The binding site on PCu(A)C, a copper chaperone from Thermaceae, poses a problem of mixed chemistry. Its strands display methionine, valine and tyrosine side chains among charged ones, and the adjoining loops offer polar groups of their own. A binder has to cover the nonpolar surface while compensating any polar atoms it takes out of water.

The target sequence is: MRWTALLVLMGVALAQPLRLEQGWVRRVPGDVTAAYMVLYNPGDRPVRIVGASSPIASRVEFHQTTRGGHDHHADLSAMRRVAALVVPARGRLEVLPGGYHLMLYGLREKNPRPLQEGQRVAITLRLEGGGSVTFSLPVETR

The starting binder is a 112-residue nanobody (VHH): EVQLVESGGGLVQAGGSLRLSCVASGIILSLFNIAWYRQPPGNERDWVATIYDSIINYADSVKGRFTVSRDNAKNTLYLQMNSLEPEDTATYYCWDLNLDIWGQGTLVTVSS

Backbone model:
Amino acid sequence: MRWTALLVLMGVALAQPLRLEQGWVRRVPGDVTAAYMVLYNPGDRPVRIVGASSPIASRVEFHQTTRGGHDHHADLSAMRRVAALVVPARGRLEVLPGGYHLMLYGLREKNPRPLQEGQRVAITLRLEGGGSVTFSLPVETR
Amino acid sequence: EVQLVESGGGLVQAGGSLRLSCVASGIILSLFNIAWYRQPPGNERDWVATIYDSIINYADSVKGRFTVSRDNAKNTLYLQMNSLEPEDTATYYCWDLNLDIWGQGTLVTVSS
Repeated sequence: MRWTALLVLMGVALAQPLRLEQGWVRRVPGDVTAAYMVLYNPGDRPVRIVGASSPIASRVEFHQTTRGGHDHHADLSAMRRVAALVVPARGRLEVLPGGYHLMLYGLREKNPRPLQEGQRVAITLRLEGGGSVTFSLPVETR
Repeated sequence: EVQLVESGGGLVQAGGSLRLSCVASGIILSLFNIAWYRQPPGNERDWVATIYDSIINYADSVKGRFTVSRDNAKNTLYLQMNSLEPEDTATYYCWDLNLDIWGQGTLVTVSS
């Protein structure tokens, strides 16, 4: 008369190692564009991102815009490829205009059929140690 | 301050040639993915050509007629335009999406 153990099969929601708080792909008519995002790491260890890909591009690279060195030649802006991005434990990484960005090269959708405002683009981030995370980002003019 | 300055436009007859220049200041041009764009009268800006790494890509409408080159010592990007057609009439710009600045451009008018 009392208590059958009810096994509730709660679906295991895999905790995503990164959460997308903001993101978009810039709408441009050419064969190169950029993706931007703010990534949150809810975990207690840093997350190291070592690669990226997208179906709309032949190659995705991490770049950083930096001010030049402080010595006598110092005031030139530079853009350079970086090998990895790190999201601090319980912290955020900003991949935003003027700083880090994901360069998308070799766009399959360019003039005369460029990416459209509001179109969704998949970006897959590869993580050190294996695994990946995929986000759907809107195309926006900003 | 970063600036991109286009020059070399003018009036030319169909079949003629022009060479456009884009001089950069405040950046090292070879470290950016600066592209050529054009804006025909009354239309949106269209992509023309991009150079990045050792790869040069052209819009289909200019392929085989236009050539992009770069002189790193002069911090200058070039667009050699051959076999010009009236449809090539536009204001030509160089632009990089990460810098997101436009200059005044240089007007090219191709007469028939």

All structures and binding outcomes described here come from a predictive model, and none is measured experimentally. Numbering is sequential along each chain and follows no antibody scheme. Residues belong to the nanobody unless labelled as the target's. Each step modifies the incumbent, the best design so far, and is compared with it.

In the starting model, the binding loop CDR1 lies along target S77 to M79, CDR2 meets target D31, V32 and Y105, and CDR3 reaches target R26, H101 and M103.

## Step 1: N33L

The CDR1 replacement N33L gives a large predicted gain and is carried forward. The asparagine hydrogen-bonds to target Y105, whereas the leucine rests against target V32. The pose shifts: I28 gains a backbone hydrogen bond with target S77, F32 reaches target T65 and Y52 meets target M79, while some contacts with target P29 and D31 disappear. Both the nonpolar pairing and the new seating may contribute.

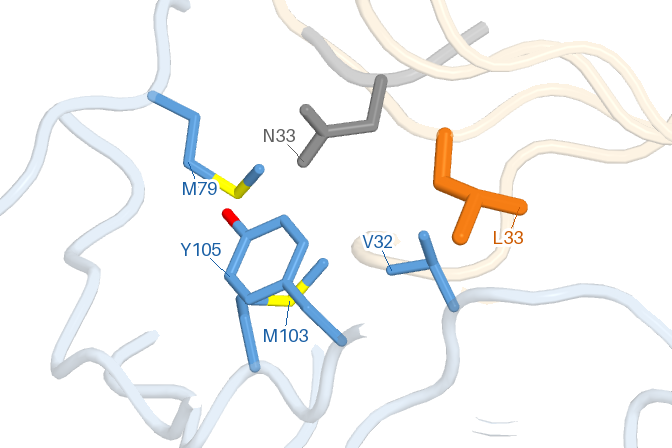
N33L is shown with target V32, M79, M103 and Y105, with the old side chain gray, the new one orange and target residues blue. Each close-up shows one of several predicted models, with close polar atoms joined by dashes; the text counts only contacts that most of the models share.

## Step 2: I28T

With I28T in CDR1, predicted affinity decreases sharply. Isoleucine lies against target H73 and L76, and its backbone bonds to that of target S77. Threonine only grazes target L76 and S77. It keeps the branched shape but is smaller and more polar, which suggests that nonpolar bulk helps hold the two backbones together.

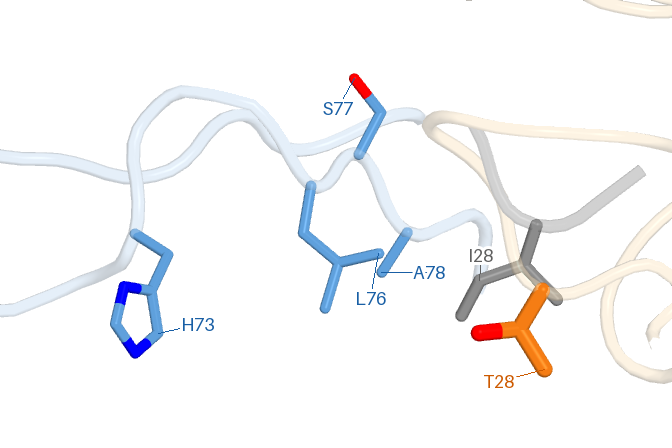
I28T is shown beside target H73, L76, S77 and A78.

## Step 3: N57R

N57R, in CDR2, scores far below the incumbent. Asparagine fits against target G30 and D31 and hydrogen-bonds to the latter's backbone. Arginine forms a salt bridge with target D31, but Y52 loses target M79 and M103, and I55 loses target V32. Accommodating the long side chain appears to cost more in packing than the charge pair returns.

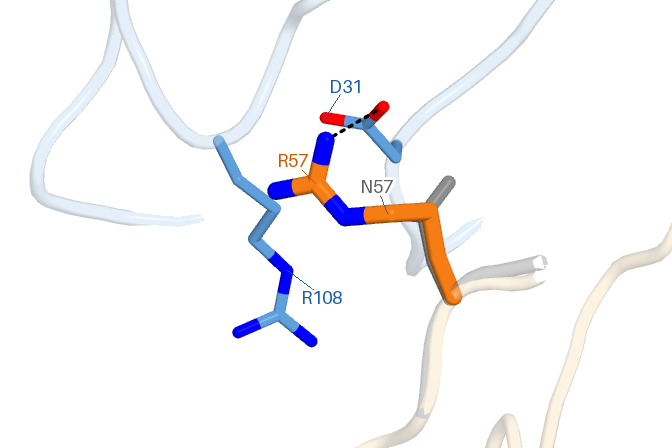
N57R is shown with target D31 and R108, with the earlier binder overlaid on the new pose.

## Step 4: L97F

The CDR3 replacement L97F is computed to be strongly unfavorable. Leucine contacts target R26 and V28. Phenylalanine keeps both, adds target T33, A34 and M103, and makes a backbone hydrogen bond to target R26. However, Y52 loses its contact with target M103 and its bond to target Y105, and I55 leaves target V32. The larger ring may gain its contacts at the expense of CDR2.

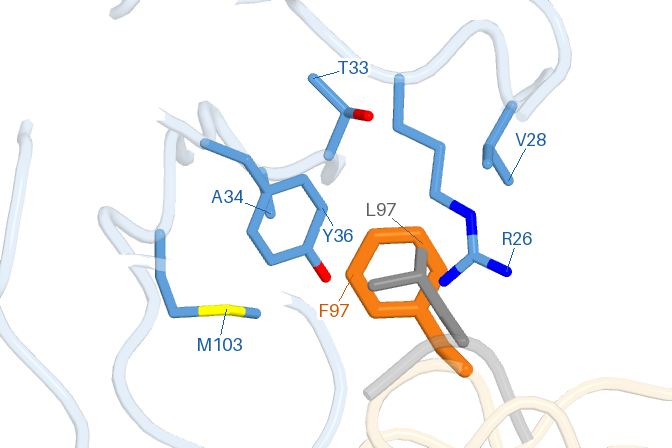
L97F appears among target R26, V28, T33, A34, Y36 and M103.

## Step 5: T50N and L99K

Combining T50N in CDR2 with L99K in CDR3 produces a large predicted loss. Both original residues are marginal at the interface, with T50 brushing target V28 and L99 brushing target T65 and G98. The variant cannot be placed reliably on the target, so the contacts do not explain the loss or identify the replacement responsible.

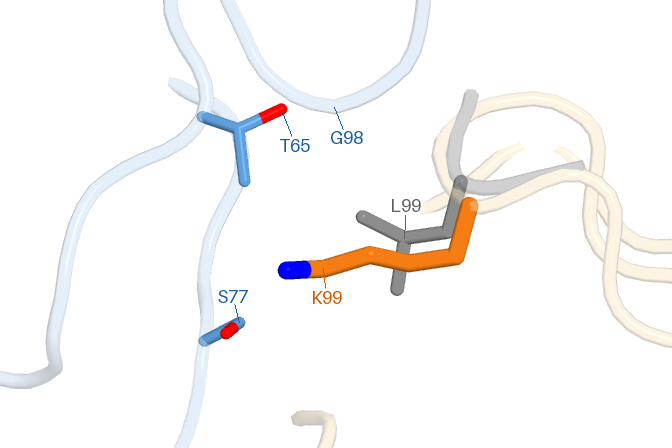
L99K is shown with target T65, S77 and G98.

## Step 6: Y52I

Y52I in CDR2 lowers predicted affinity steeply. The tyrosine covers target V32, M79, M103 and Y105 and hydrogen-bonds to target H63 and Y105. With isoleucine, no dependable binding arrangement emerges. A short, branched side chain probably cannot span this patch, although this step removes the ring and the hydroxyl together.

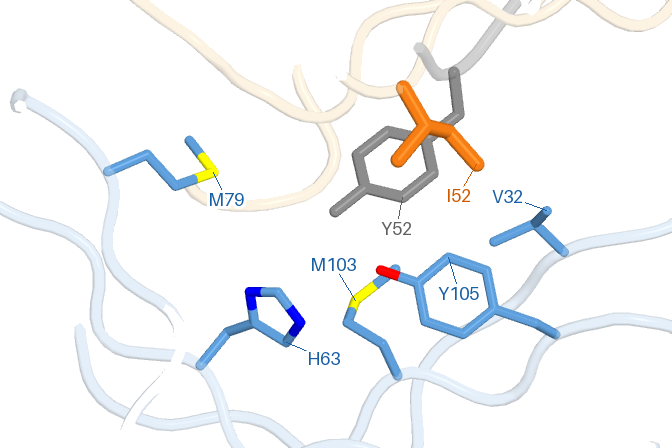
Y52I is drawn with target V32, H63, M79, M103 and Y105.

## Step 7: Y52F and D53E

The CDR2 pair Y52F and D53E scores above the incumbent, and both replacements are retained alongside N33L. Phenylalanine preserves the packing against target V32, M79, M103 and Y105 without the tyrosine's hydrogen bonds. D53 has no persistent contact, whereas the longer E53 touches and hydrogen-bonds to target Y105, despite approaching the like charge of target E61. I55 also gains contact with target Y105. Neither replacement can be credited alone, but the hydroxyl seems dispensable in this combination.

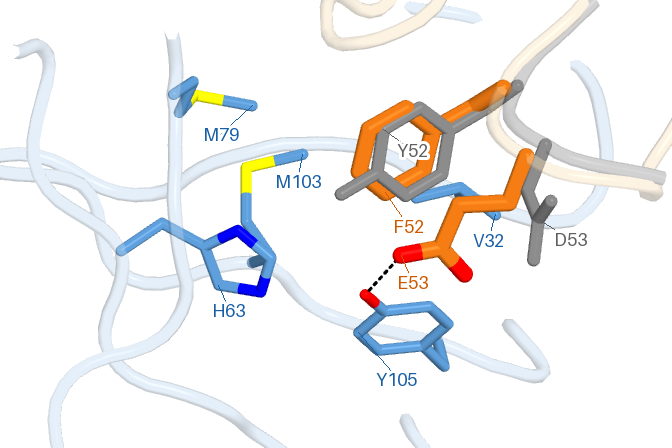
Y52F and D53E are shown with target V32, H63, M79, M103 and Y105.

## Step 8: F52V

A large predicted loss follows from F52V. The phenylalanine bridges target V32, M79, M103 and Y105, and the valine variant yields no trustworthy pose. As with isoleucine earlier, hydrophobic character seems insufficient without the reach and flat face of a ring.

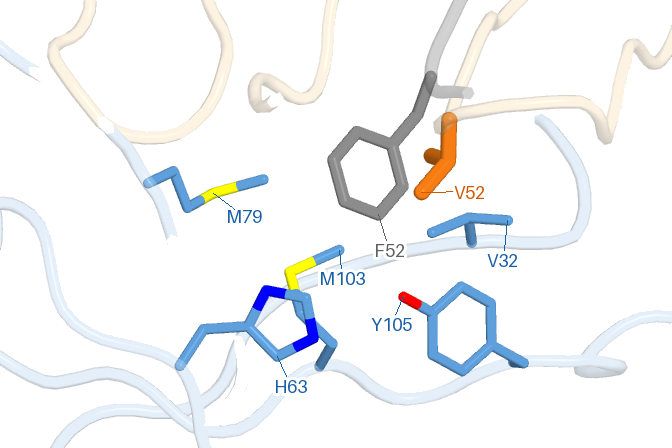
F52V appears beside target V32, H63, M79, M103 and Y105.

## Step 9: I27F

Predicted affinity increases with I27F in CDR1, and this variant becomes the incumbent. Both side chains lie against target S77, and no contact changes elsewhere. The ring might cover the target loop more fully, but the contacts themselves do not explain the gain.

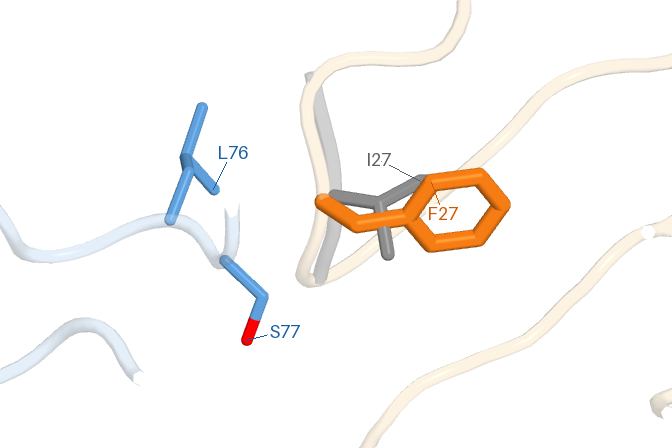
I27F is shown next to target L76 and S77.

## Step 10: G26E and F52M

Together, G26E in CDR1 and F52M in CDR2 are computed to be highly unfavorable. In the incumbent, G26 pairs its backbone with that of target S77, and F52 covers the patch around target M79 and M103. The variant's placement is uncertain. Loss of the ring would fit the earlier results at position 52, but replacing a flexible glycine could also contribute.

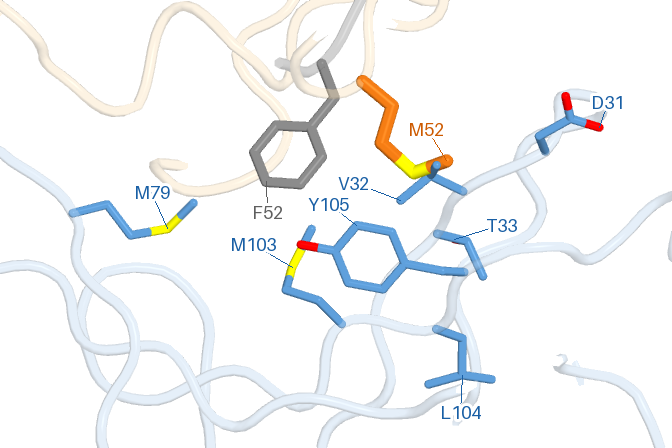
F52M is overlaid on the earlier design's pose, with target residues including V32, M79, M103 and Y105.

## Step 11: L31E and N98T

The variant carrying L31E in CDR1 and N98T in CDR3 scores below the incumbent. E31 keeps the leucine's contact with target A78 and adds a hydrogen bond to the backbone of target M79. T98 retains the asparagine's contacts with target M79, H101 and G98 and adds target M103.

Elsewhere, L33 gains packing and E53 is no longer close to target E61, but N57 loses a hydrogen bond to target D31 and W95 leaves target V28. These losses may outweigh the additions, though the two replacements are not separated.

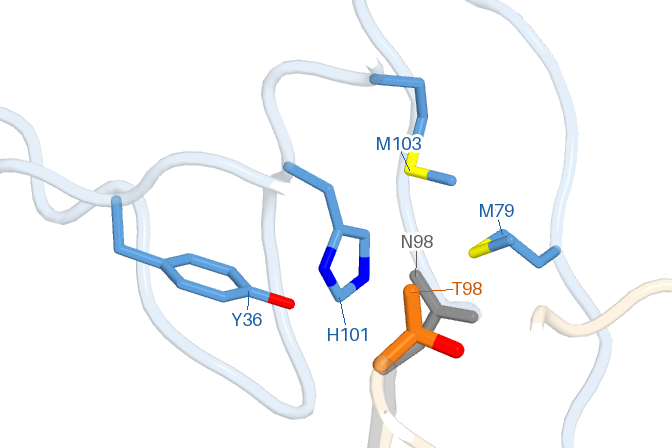
N98T is drawn with target Y36, M79, H101 and M103.

## Step 12: F27M and N57L

When F27M and N57L are made together, predicted affinity decreases greatly. F27 ordinarily rests on target S77, while N57 hydrogen-bonds to target D31, including its backbone. No reliable complex is obtained for the variant. A leucine side chain cannot form those bonds, and methionine removes a ring favored earlier, so either could account for the result.

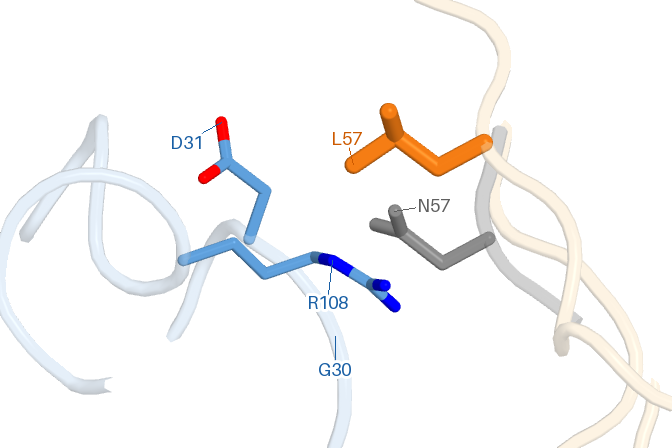
N57L is shown with target G30, D31 and R108.

## Step 13: F52N

F52N scores far below the incumbent. Where phenylalanine covers target V32, M79, M103 and Y105, asparagine only skims target V32 and Y105. The neighboring E53 also loses its hold on target Y105. A small polar amide presumably leaves the target's methionines poorly covered and gives the rest of CDR2 less support.

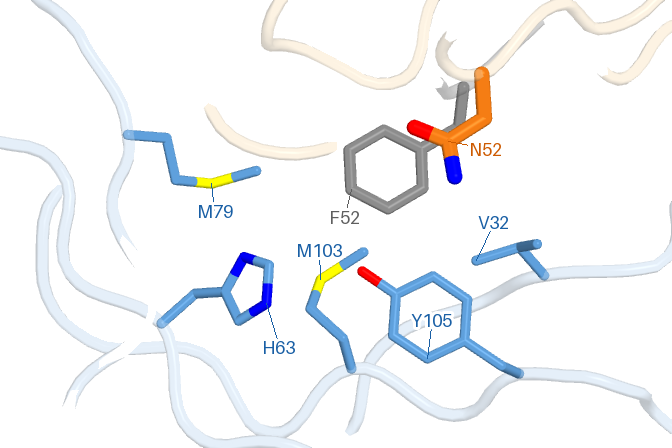
F52N appears among target V32, H63, M79, M103 and Y105.

## Step 14: F32I

In CDR1, F32I brings a large predicted loss. The ring contacts target T65, S77, A78 and M79, whereas isoleucine makes only glancing contact with the last two. N98 picks up target T65, but E53 loses target Y105 and L97 loses its packing against target R26. The ring therefore seems to help seat the other loops too.

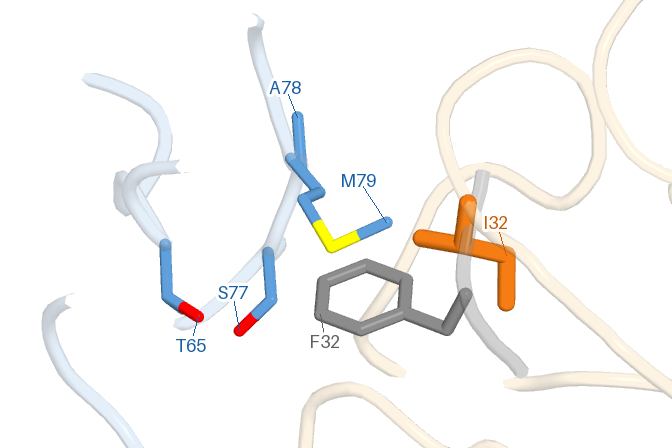
F32I is shown with target T65, S77, A78 and M79.

## Step 15: F32L

F32L is computed to be strongly unfavorable. The phenylalanine spans target T65 and S77 to M79, while the leucine variant has no well-defined pose. Leucine branches farther from the backbone than isoleucine does, so the missing ring is a likelier common cause than the branch position.

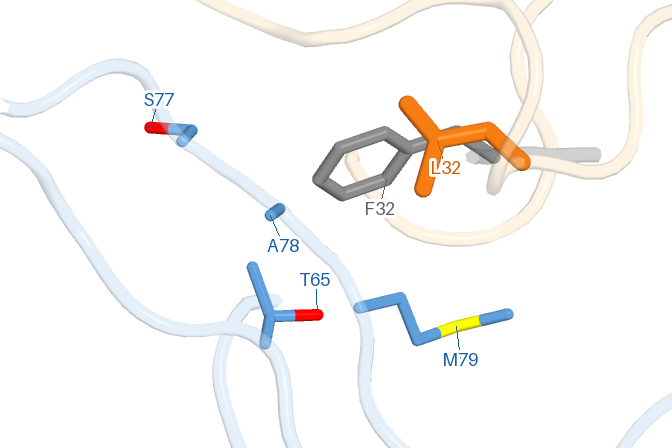
F32L is drawn beside target T65, S77, A78 and M79.

## Step 16: F32V

With F32V, predicted affinity decreases sharply. Of the ring's partners, valine retains only a faint touch on target M79. CDR3 contacts rearrange, with L97 gaining target A34 and M103 but losing target V28 and its backbone bond to target R26. All the aliphatic replacements tried here point to a need for a broad aromatic surface.

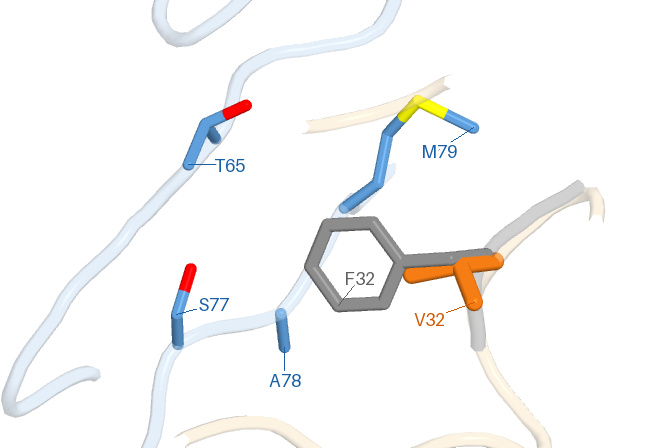
F32V appears with target T65, S77, A78 and M79.

## Step 17: T50S

T50S leaves predicted affinity essentially unchanged, and the incumbent stays. Threonine only brushes target V28, and serine has no lasting target contact. N57 loses a hydrogen bond to target D31 without evident cost, which suggests that neither this particular bond nor the threonine's methyl group contributes much.

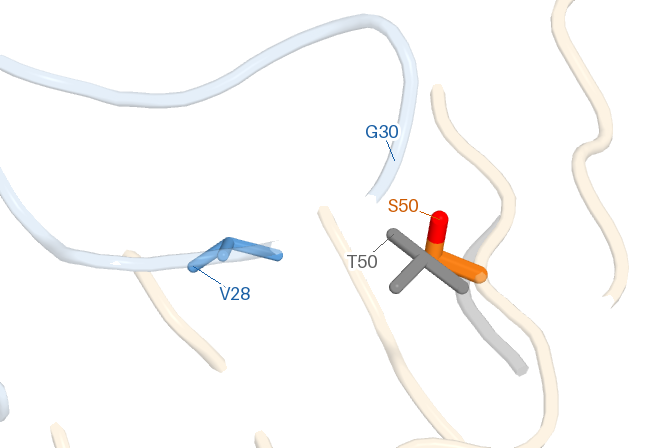
T50S is shown with target V28 and G30.

## Step 18: G26R and L31E

The CDR1 pair G26R and L31E scores about level with the incumbent and is not retained. The arginine keeps the glycine's backbone hydrogen bond with target S77. E31 again preserves contact with target A78 and bonds to the backbone of target M79, while L33 gains target M103. Tolerance of L31E here hints that N98T causes the predicted loss in step 11, although G26R could be masking a cost.

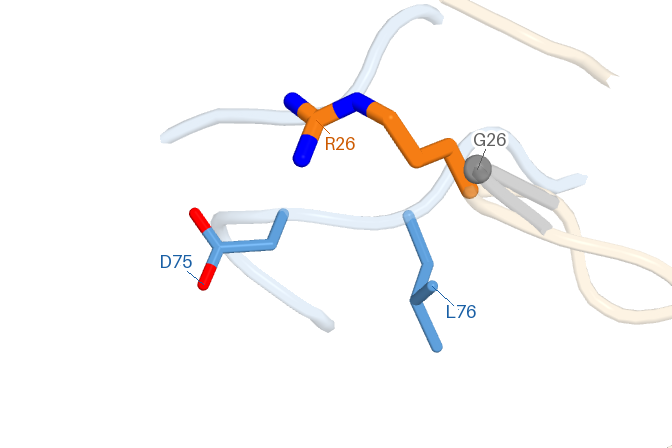
G26R is drawn with target D75 and L76.

## The resulting design and the target's preferences

The best design is that of step 9, which carries I27F, N33L, Y52F and D53E. It scores far above the starting nanobody, and its interface is predicted with confidence.

Its sequence is: EVQLVESGGGLVQAGGSLRLSCVASGFILSLFLIAWYRQPPGNERDWVATIFESIINYADSVKGRFTVSRDNAKNTLYLQMNSLEPEDTATYYCWDLNLDIWGQGTLVTVSS

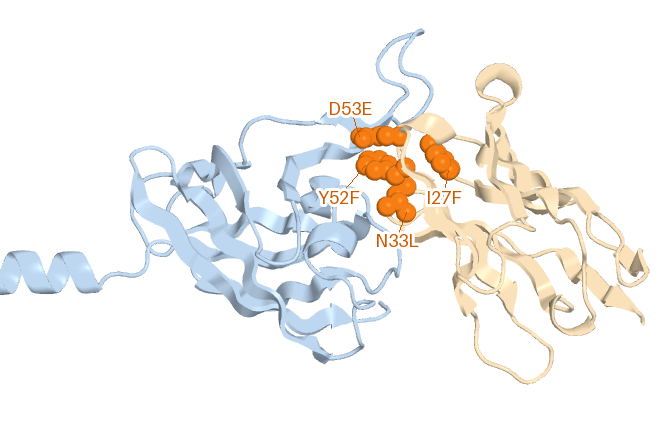
The final complex is shown with the target pale blue, the binder pale orange and the side chains that differ from the start as orange spheres.

The predictions favor aromatic rings at binder positions 32 and 52, both touching target M79. F32 extends to target T65, S77 and A78, and F52 to target V32, M103 and Y105. Around them, leucine is preferred to asparagine at position 33, beside target V32. Along target L76 and S77, the preferred side chains are phenylalanine at 27 and isoleucine at 28, with backbone hydrogen bonds from positions 26 and 28.

The favored polar contacts are a compact amide at position 57 against target D31 and, in combination with F52, a glutamate at 53 reaching target Y105. In CDR3, leucine is preferred to phenylalanine at 97. W95 and D100 also engage target R26 in the model, but their importance is untested.

The predictions argue against giving up either ring at 32 or 52, placing a smaller polar residue at 28, or introducing arginine at 57 or phenylalanine at 97. Above all, they disfavor new salt bridges or extra contacts that come with poorer coverage of target V32, M79 and M103.